# An antibody Fv against a Nudix hydrolase domain-containing protein, swap by swap

The surface covered by this antibody was a mostly helical patch, with a few loop residues, on a Nudix hydrolase domain-containing protein from Bacillales. It presented a mixture of aliphatic, aromatic, polar and charged side chains. All structures and binding effects described here were predicted by a model, and none was measured at the bench.

The target sequence: MQGIYFINEQIHINGLSLDESSVFQQAALKEYMEERGITPVKLNPYQLHQHYTIPHALLYDLRLHKRQVDCLMMYSNESIEDFATTYPARWLILKSYFDRIMTAV

The starting Fv: VH: QITLKESGPTLVKPTQTLTLTCTFSGFSVDEIGTLVSWIRQPPGKALEWLALITYDDEKLNNPSLKSRLTVTKDTSKNQVVLTMTNMDPVDTATYYCARSYLKMSFAYWGQGTLVTVSS VL: DIQMTQSPSSLSTSVGDRVTITCRASQGVLSGVAWYQQKPGKAPKLLIYEASNLQSGVASRFSGSGSGTDFTFTISSLQPEDVATYFCQQDLYVPFTFGQGTKLEIK

Backbone model:
Amino acid sequence: MQGIYFINEQIHINGLSLDESSVFQQAALKEYMEERGITPVKLNPYQLHQHYTIPHALLYDLRLHKRQVDCLMMYSNESIEDFATTYPARWLILKSYFDRIMTAV
Amino acid sequence: QITLKESGPTLVKPTQTLTLTCTFSGFSVDEIGTLVSWIRQPPGKALEWLALITYDDEKLNNPSLKSRLTVTKDTSKNQVVLTMTNMDPVDTATYYCARSYLKMSFAYWGQGTLVTVSS
Amino acid sequence: DIQMTQSPSSLSTSVGDRVTITCRASQGVLSGVAWYQQKPGKAPKLLIYEASNLQSGVASRFSGSGSGTDFTFTISSLQPEDVATYFCQQDLYVPFTFGQGTKLEIK
């Protein structure tokens, strides 16, 4: 099972600072993927991290590669809430590139 | 070959409910990545987006018409249905269904059906 | 609702000429703009999506550019079969909204 994982660098998961929240999300998702045998996918070879932090960039790369992926993973629904509320059309298109959306919690 | 076809009444009286059906061939309405919109065009005027439904039953409606619109999907018939209540002469338009795949731009359109609302 | 304002509303020009149509959004829509061609009695035809991407099967004389609020659609060399009305559309914010159209004719 191959997946893309998303870290929201702009939210305070569990009241943590932004830096602590980002590290926490990364650690939680790494454990989540290992427990379930999920292999992370990197669409863009110039991507700094193995994960995405900007939903618009993920959507751009998915469109460019025209690639369906098994799952999109995030720590919680809070990780995507602002994007989904602000850009509901882009969120619907983004979801359509994945068989499922998964959360660690 | 992907095709879409609108069907339903061409004449409706004011206050009546309009029901239009879009029938698809060449793809399944449940195919992952498929979005279907209803779009209308009054004679000589701009297109107006009404609503959409996705392969997994997510829906978006034009807020100005939300209380009047219902969009449903019938997978067994490979159809999408638009219901629009309380029709008025200003709703006279050509009604289109349109399909997109993995994007919000619509490359596949039905031929359209003119619906006239008059007494 | 985001208003899409096209300019000009109509245009008459000669075969071989470069045609430019502009579309302005009342607020920023990133690159979320599509361009459509519509001939009388026909459904719209998608030409350009996401501001600048040419739809498959569309002639290369058609192009698009812009981001934010200001968008441009270009026909590099007008052909007789390009007589139609052209619409921009923003697809970023609900409701999706269309320009009023530009009617293109040949002198």
């Amino acid at each position: 099972m191959q997946g893309i994982y998303f870290i929201n660098e702009q939210i305070h998961i569990n009241g943590l600072s932004l830096d602590e929240s980002s590290v926490f999300q990364q650690a939680a998702l790494k454990e989540y993927m290992e427990e379930r045998g999920i292999t992370p996918v990197k669409l863009n070879p110039y991507q700094l991290h193995q994960h995405y932090t900007i939903p618009h960039a993920l959507l751009y790369d998915l469109r460019l590669h025209k690639r369906q992926v098994d799952c999109l993973m995030m720590y919680s629904n809070e990780s995507i809430e602002d994007f989904a509320t602000t850009y509901p059309a882009r969120w619907l298109i983004l979801k359509s590139y994945f068989d499922r959306i998964m959360t660690a919690v | 070959q992907i095709t879409l076809k609108e069907s339903g009444p061409t004449l409706v009286k004011p206050t009546q409910t309009l029901t239009l059906t879009c029938t698809f061939s060449g793809f399944s309405v449940d195919e992952i990545g498929t979005l279907v919109s209803w779009i209308r065009q009054p004679p000589g005027k701009a297109l107006e987006w009404l609503a959409l439904i996705t392969y997994d039953d997510e829906k978006l409606n034009n807020p100005s018409l939300k209380s009047r619109l219902t969009v449903t999907k019938d997978t067994s018939k490979n159809q999408v249905v638009l219901t629009m209540t309380n029709m008025d002469p200003v709703d006279t338009a050509t009604y289109y269904c349109a399909r997109s795949y993995l994007k919000m731009s619509f490359a596949y359109w039905g031929q359209g059906t003119l619906v006239t609302v008059s007494s | 609702d985001i208003q899409m304002t096209q300019s000009p509303s109509s245009l008459s020009t000669s075969v071989g000429d470069r045609v430019t149509i502009t579309c302005r959004a009342s607020q920023g829509v990133l690159s979320g703009v599509a361009w459509y061609q519509q001939k009388p009695g026909k459904a719209p035809k998608l030409l350009i999506y996401e501001a600048s991407n040419l739809q498959s099967g569309v002639a290369s004389r058609f192009s698009g550019s812009g981001s934010g609020t200001d968008f441009t659609f270009t026909i590099s060399s007008l052909q007789p079969e390009d007589v139609a009305t052209y619409f921009c559309q923003q697809d970023l914010y609900v409701p999706f909204t269309f320009g009023q159209g530009t009617k293109l004719e040949i002198k």

Antibody residues are marked HC for heavy chain or LC for light chain, and unmarked residues belong to the target. Numbering is sequential along each chain and follows no antibody scheme. Each mutant was built from the best design so far, the incumbent, and compared with it.

At the start, the heavy chain covered the helix from Pro88 to Tyr97. The light chain touched Tyr87, Ala89 and Arg90 and also reached Arg63.

## HC p.Met104Val

Computed binding went down sharply with HC p.Met104Val. In CDR-H3, the methionine had rested against Ala89 and Ile93, a helical turn apart. With the shorter, branched valine, the model could not place the antibody reliably, so there were no new contacts to inspect. The starting interface may have had too little support elsewhere to absorb the change. The starting design remained the incumbent.

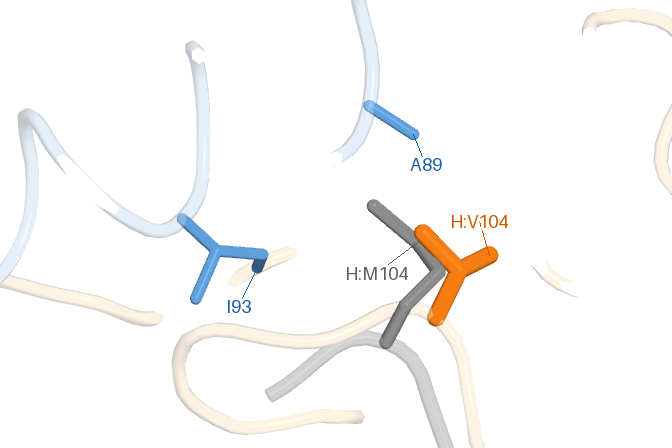
HC p.Met104Val is overlaid on the earlier design's pose, with the old side chain in gray, the new one in orange and target residues Ala89 and Ile93 in blue. The close-ups each come from a single predicted structure, whose polar contacts are dashed; some don't hold up in repeat predictions, and the text doesn't count them.

## HC p.Leu102Asp/p.Lys103Glu

The CDR-H3 double swap HC p.Leu102Asp/p.Lys103Glu ranked better and became the incumbent. HC Leu102 had lain against Ser96 and Tyr97, with a backbone hydrogen bond to the latter. Aspartate preserved the Tyr97 contacts and hydrogen-bonded to Ser96. Next door, HC Lys103 had only grazed Ile93, whereas glutamate formed a salt bridge with Arg63.

Farther off, HC Leu60 reached Ala89, and LC Asp91 gained a salt bridge and a backbone hydrogen bond to Arg90. Extra negative charge plausibly suited a surface bearing arginines, although this mutant alone could not apportion the credit.

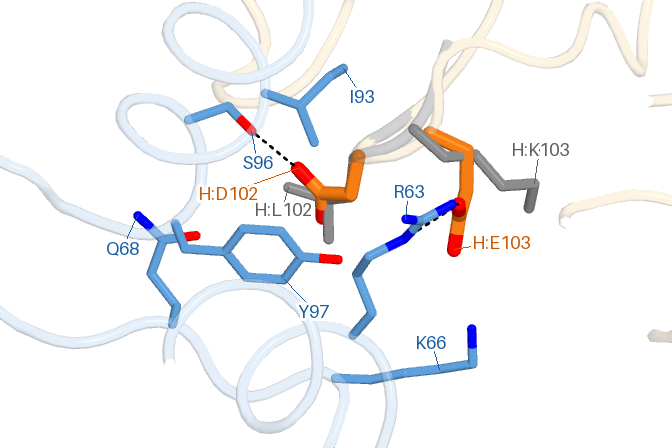
HC p.Leu102Asp/p.Lys103Glu is shown with target residues including Arg63, Ile93, Ser96 and Tyr97.

## LC p.Leu92Trp

The predicted effect of LC p.Leu92Trp was strongly negative. This CDR-L3 leucine had nestled against Tyr87 and Arg90, and the tryptophan mutant yielded no dependable bound arrangement. A rigid indole may have been too bulky for the space that leucine occupied, though no trustworthy structure was available to confirm a clash. Leucine stayed.

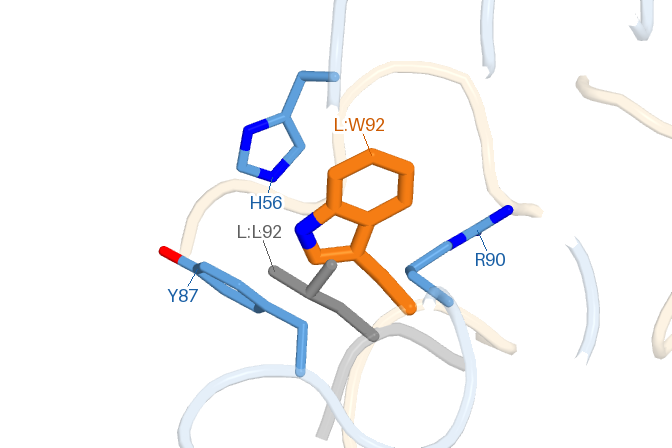
LC p.Leu92Trp appears beside target residues His56, Tyr87 and Arg90.

## LC p.Phe96Tyr

With LC p.Phe96Tyr, also in CDR-L3, the modelled interface deteriorated markedly. Tyrosine kept phenylalanine's contact with Ala89 and added a hydrogen bond to that residue's backbone. However, LC Asp91 lost its backbone hydrogen bond to Arg90, and HC Asp102 now bonded to Tyr97 through its side chain instead of its backbone.

A hydroxyl needs room and must shed water to enter an interface, and those costs may have outweighed the new bond. The swap was dropped.

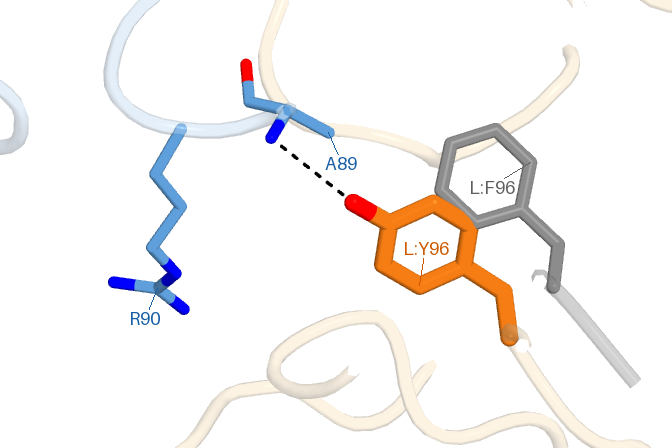
LC p.Phe96Tyr is drawn with target residues Ala89 and Arg90.

## HC p.Met104Val alongside HC Asp102 and HC Glu103

Made on the incumbent with the acidic CDR-H3, HC p.Met104Val was predicted to improve binding and was carried forward. Valine touched Ala89 and Ile93 just as methionine had, so the contacts did not explain the gain.

The same swap had ranked far worse in the starting design. Perhaps the altered loop now held its position well enough for a compact side chain to settle against the helix. The verdict on a swap depended on its neighbours.

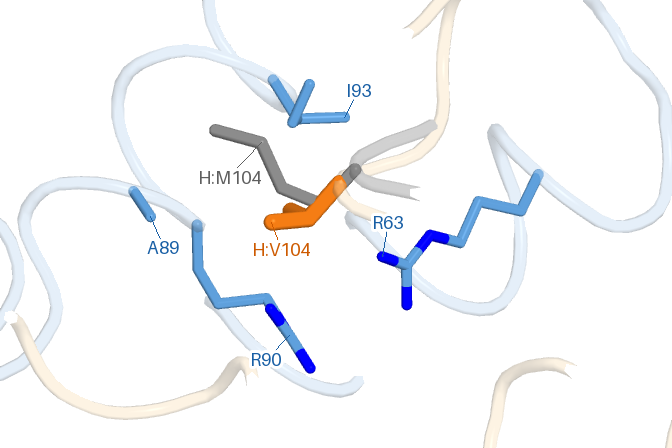
HC p.Met104Val is shown among target residues Arg63, Ala89, Arg90 and Ile93.

## HC p.Leu35Trp

In CDR-H1, HC p.Leu35Trp ranked worse and was set aside. Leucine had contacted Ile93, while tryptophan spread across Ala89, Leu92 and Ile93. Meanwhile, HC Thr54 lost touch with Leu92. The larger ring seemed to win its extra coverage by crowding a neighbour off the helix.

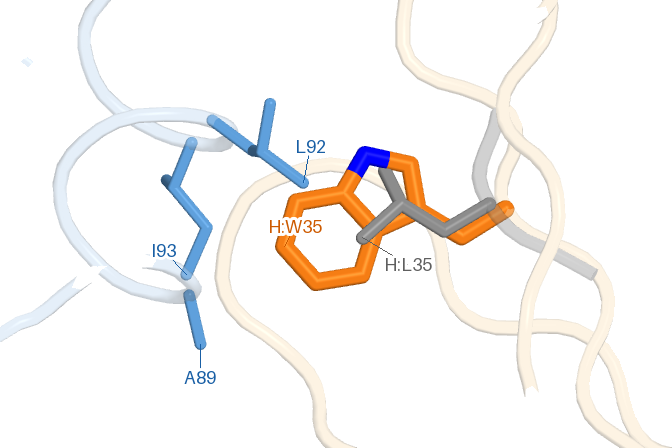
HC p.Leu35Trp is pictured with target residues Ala89, Leu92 and Ile93.

## HC p.Tyr55Val

HC p.Tyr55Val was predicted to impair binding. The CDR-H2 tyrosine had leaned on Ser96, which valine scarcely reached. CDR-H1 picked up contacts, with HC Ile32 meeting Gln68 and Tyr97 and the HC Gly33 backbone bonding to Ser96. Against that, HC Asp102 no longer packed against Tyr97, and LC Glu50 lost its salt bridge to Arg63. Removing the ring apparently let the antibody shift unfavorably, and the incumbent stood.

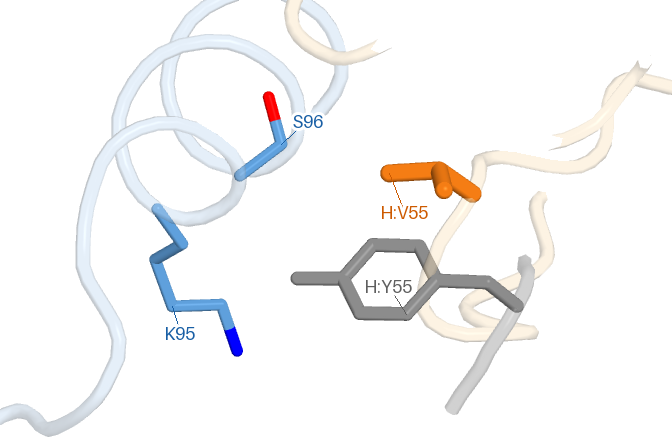
HC p.Tyr55Val appears with target residues Lys95 and Ser96.

## HC p.Tyr55Asp

At the same position, HC p.Tyr55Asp ranked far worse. In place of a complex with tyrosine against Ser96, the model produced no convincing placement. Taken with the valine result, this suggested that the site favored a broad ring over a short side chain, whether nonpolar or charged. Tyrosine was retained.

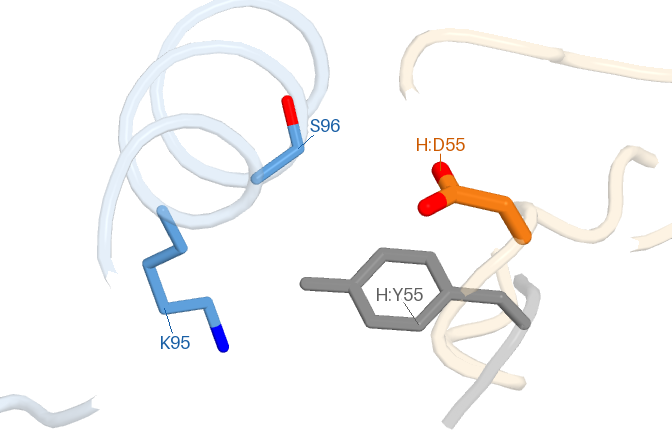
HC p.Tyr55Asp is drawn near target residues Lys95 and Ser96.

## HC p.Glu103Asp

Shortening a CDR-H3 acid through HC p.Glu103Asp had a large negative predicted effect. Glutamate had lain along Arg63 and formed a salt bridge with it, but aspartate merely brushed Arg63 and Ile93. HC Val104 also lost Ile93. HC Asp102 gained a backbone hydrogen bond to Arg63 and a salt bridge with Lys66, which did not make up the difference.

Since the charge was unchanged, the likely problem was reach, as aspartate is one methylene shorter. Glutamate stayed.

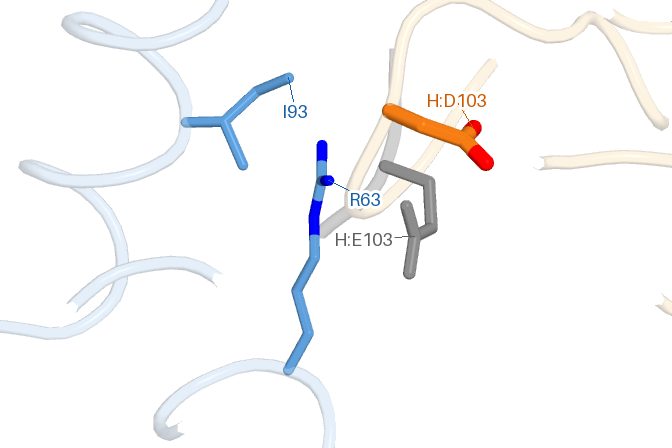
HC p.Glu103Asp is shown beside target residues Arg63 and Ile93.

## LC p.Asp91Tyr

LC p.Asp91Tyr sent computed binding steeply down and was discarded. The CDR-L3 aspartate had held Arg90 through a salt bridge and a backbone hydrogen bond, whereas tyrosine made only glancing contact with Ala89. HC Leu60 lost Ala89, and HC Asp102 exchanged its packing against Tyr97 for new hydrogen bonds to Arg63 and Tyr97. A bulky neutral ring was probably a poor substitute for a carboxylate facing arginine.

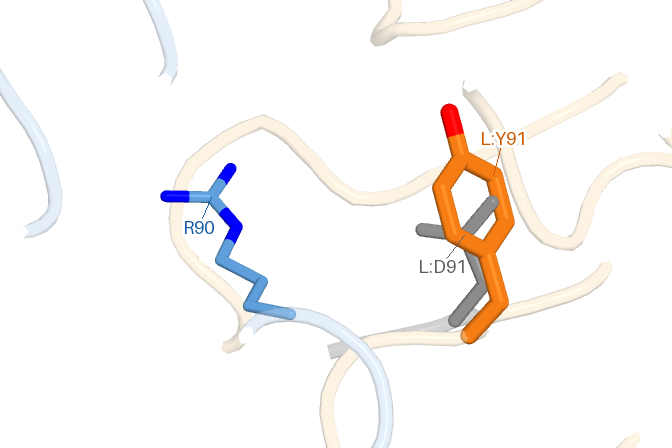
LC p.Asp91Tyr is pictured with target residue Arg90.

## HC p.Asp102Leu

The modelled interface improved with HC p.Asp102Leu, and this mutant became the incumbent. The restored leucine kept aspartate's packing and backbone hydrogen bond with Tyr97, and it added packing against Ser96. A backbone bond needs no acidic side chain, so leucine could plausibly supply nonpolar surface at little cost.

This design differed from the very first mutant only in having glutamate rather than lysine at HC position 103. That pointed to the glutamate as the useful half of the earlier double swap.

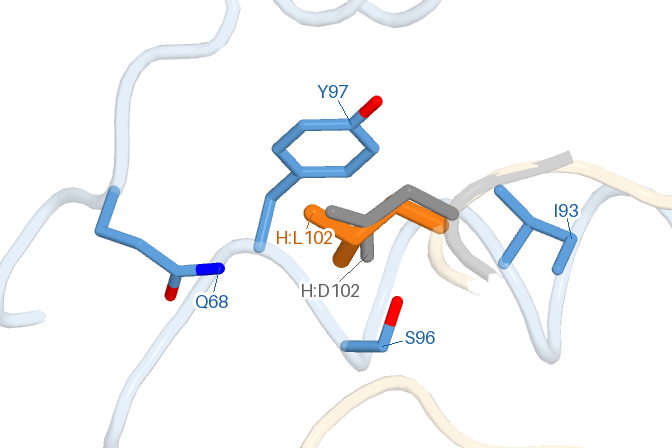
HC p.Asp102Leu appears among target residues Gln68, Ile93, Ser96 and Tyr97.

## HC p.Ile32His

Computed binding went up with HC p.Ile32His, which was kept. In CDR-H1, isoleucine had hardly touched Ser96. Histidine settled against it and hydrogen-bonded to the backbone of Ser96 and Phe98, while LC Glu50 gained packing against Arg63.

Backbone groups at the end of a helix often lack internal hydrogen-bond partners. Histidine's ring nitrogens could engage them as isoleucine could not, a likely source of the gain.

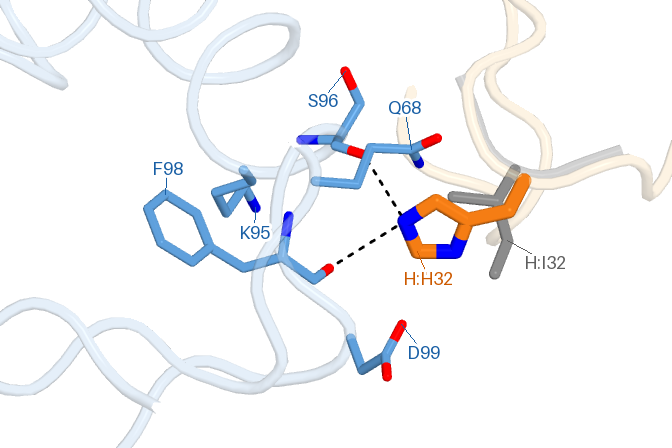
HC p.Ile32His is shown with target residues including Lys95, Ser96, Phe98 and Asp99.

## HC p.Thr54Leu/LC p.Gly32Gln

For HC p.Thr54Leu/LC p.Gly32Gln, the predicted effect was negative. The CDR-H2 leucine contacted Leu92, as threonine had. In CDR-L1, glutamine packed against and hydrogen-bonded to Arg90, which glycine had only skimmed. Yet packing was lost between HC His32 and Ser96, HC Leu35 and Ile93, and HC Val104 and Ala89.

The added bulk may have eased the heavy chain away from the helix. Neither swap could be blamed individually, and neither was kept.

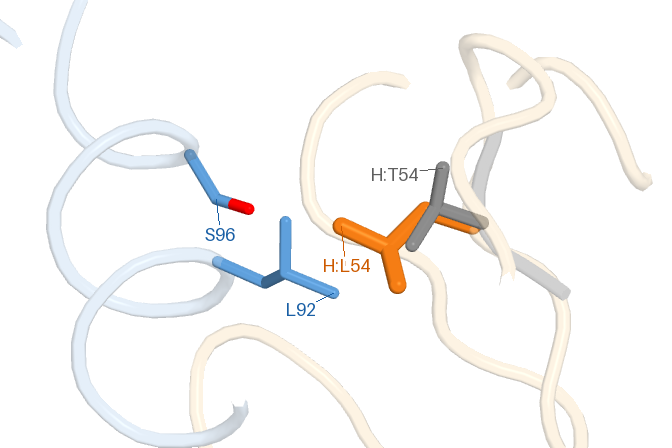
HC p.Thr54Leu is drawn with target residues Leu92 and Ser96.

## HC p.Glu103Asp/LC p.Tyr93Leu

The pairing HC p.Glu103Asp/LC p.Tyr93Leu ranked worse, leaving the incumbent in place. Aspartate again gave up the Arg63 salt bridge, while the CDR-L3 leucine maintained tyrosine's contact with Tyr87. HC His32, HC Leu35 and HC Thr54 lost their packing against Ser96, Ile93 and Leu92, respectively. Its earlier result made the shorter acid a reasonable suspect, but the light-chain swap's contribution remained unknown.

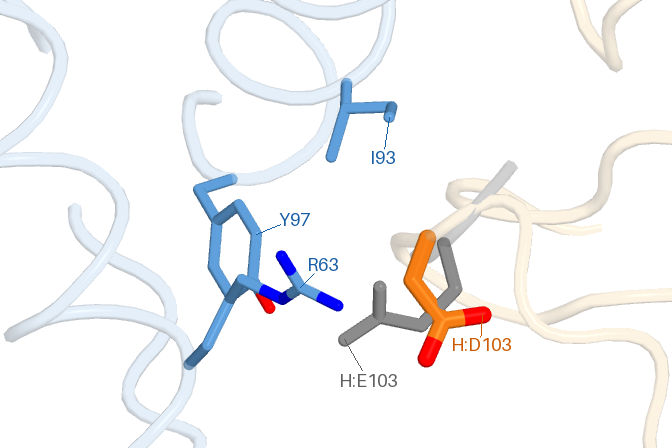
HC p.Glu103Asp appears with target residues Arg63, Ile93 and Tyr97.

## LC p.Glu50Arg/p.Phe96Leu

The modelled interface deteriorated under LC p.Glu50Arg/p.Phe96Leu. The CDR-L2 glutamate had formed salt bridges with Arg63 and Arg90. Arginine still touched Arg63, but set positive charge against positive charge. In CDR-L3, leucine made no lasting contact where phenylalanine had met Ala89.

HC His32 and HC Leu35 also lost packing, and HC Leu102 lost its backbone bond to Tyr97. Repulsion and the missing ring could each have contributed, and both swaps were dropped.

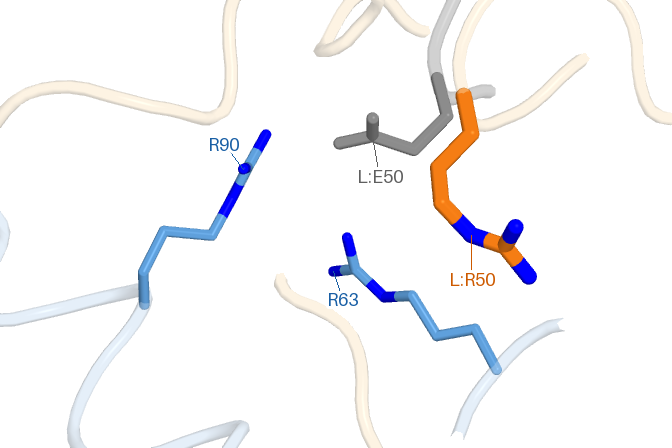
LC p.Glu50Arg is pictured beside target residues Arg63 and Arg90.

## HC p.Val104Leu

HC p.Val104Leu left computed binding essentially unchanged. Leucine covered Ala89 and Ile93 as valine had, suggesting some tolerance for size in this background. LC Asp91 lost its salt bridge and backbone hydrogen bond to Arg90, and the contacts did not reveal why that cost so little. The incumbent kept its valine.

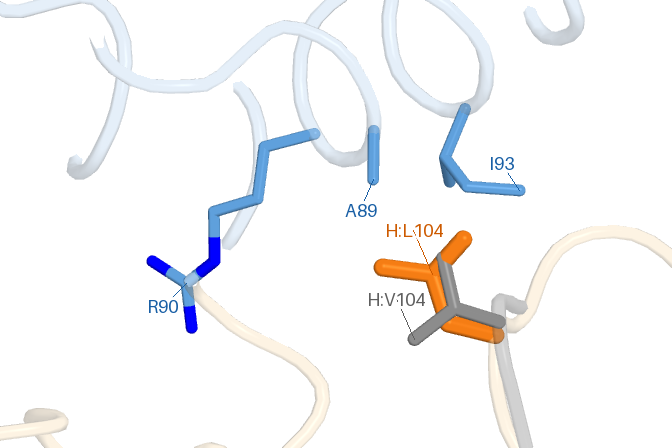
HC p.Val104Leu is shown with target residues Ala89, Arg90 and Ile93.

## The final design

The best design carried HC p.Ile32His/p.Lys103Glu/p.Met104Val and an unchanged light chain. It ranked far better than the start, and its interface was predicted with confidence.

Its sequence: VH: QITLKESGPTLVKPTQTLTLTCTFSGFSVDEHGTLVSWIRQPPGKALEWLALITYDDEKLNNPSLKSRLTVTKDTSKNQVVLTMTNMDPVDTATYYCARSYLEVSFAYWGQGTLVTVSS VL: DIQMTQSPSSLSTSVGDRVTITCRASQGVLSGVAWYQQKPGKAPKLLIYEASNLQSGVASRFSGSGSGTDFTFTISSLQPEDVATYFCQQDLYVPFTFGQGTKLEIK

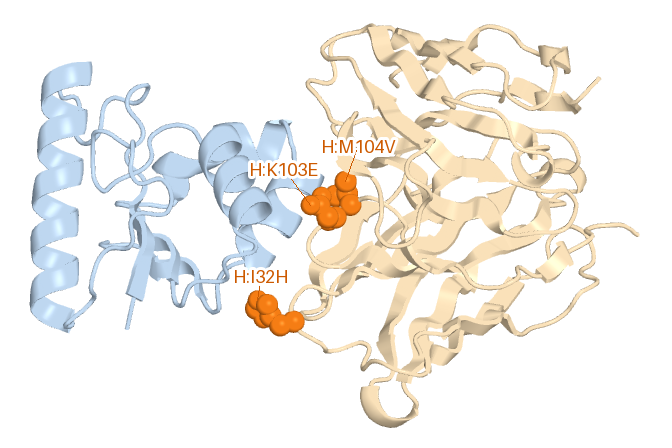
The whole final complex is shown with the target in pale blue, the antibody in pale orange and the side chains of HC p.Ile32His/p.Lys103Glu/p.Met104Val as orange spheres.

## What this target wants from a binder

The predictions favored acids facing the target's arginines: HC Glu103 at Arg63, LC Asp91 at Arg90 and LC Glu50 reaching both. At HC position 103, glutamate's length appeared to matter as well as its charge.

Along the helix, they favored moderately sized nonpolar side chains, with HC Leu35 on Ile93, HC Leu102 on Ser96 and Tyr97, and LC Leu92 on Tyr87 and Arg90. With HC Glu103 present, either valine or leucine served at HC position 104. Rings were preferred at LC Phe96, against Ala89, and HC Tyr55, against Ser96, while HC His32 offered hydrogen bonds to the backbone at the helix's end.

The models argued against tryptophan at HC position 35 or LC position 92, tyrosine at LC position 91 or 96, short side chains at HC position 55 and, less certainly, positive charge near Arg63. They generally favored a new contact only when the surrounding packing and charge pairs survived it.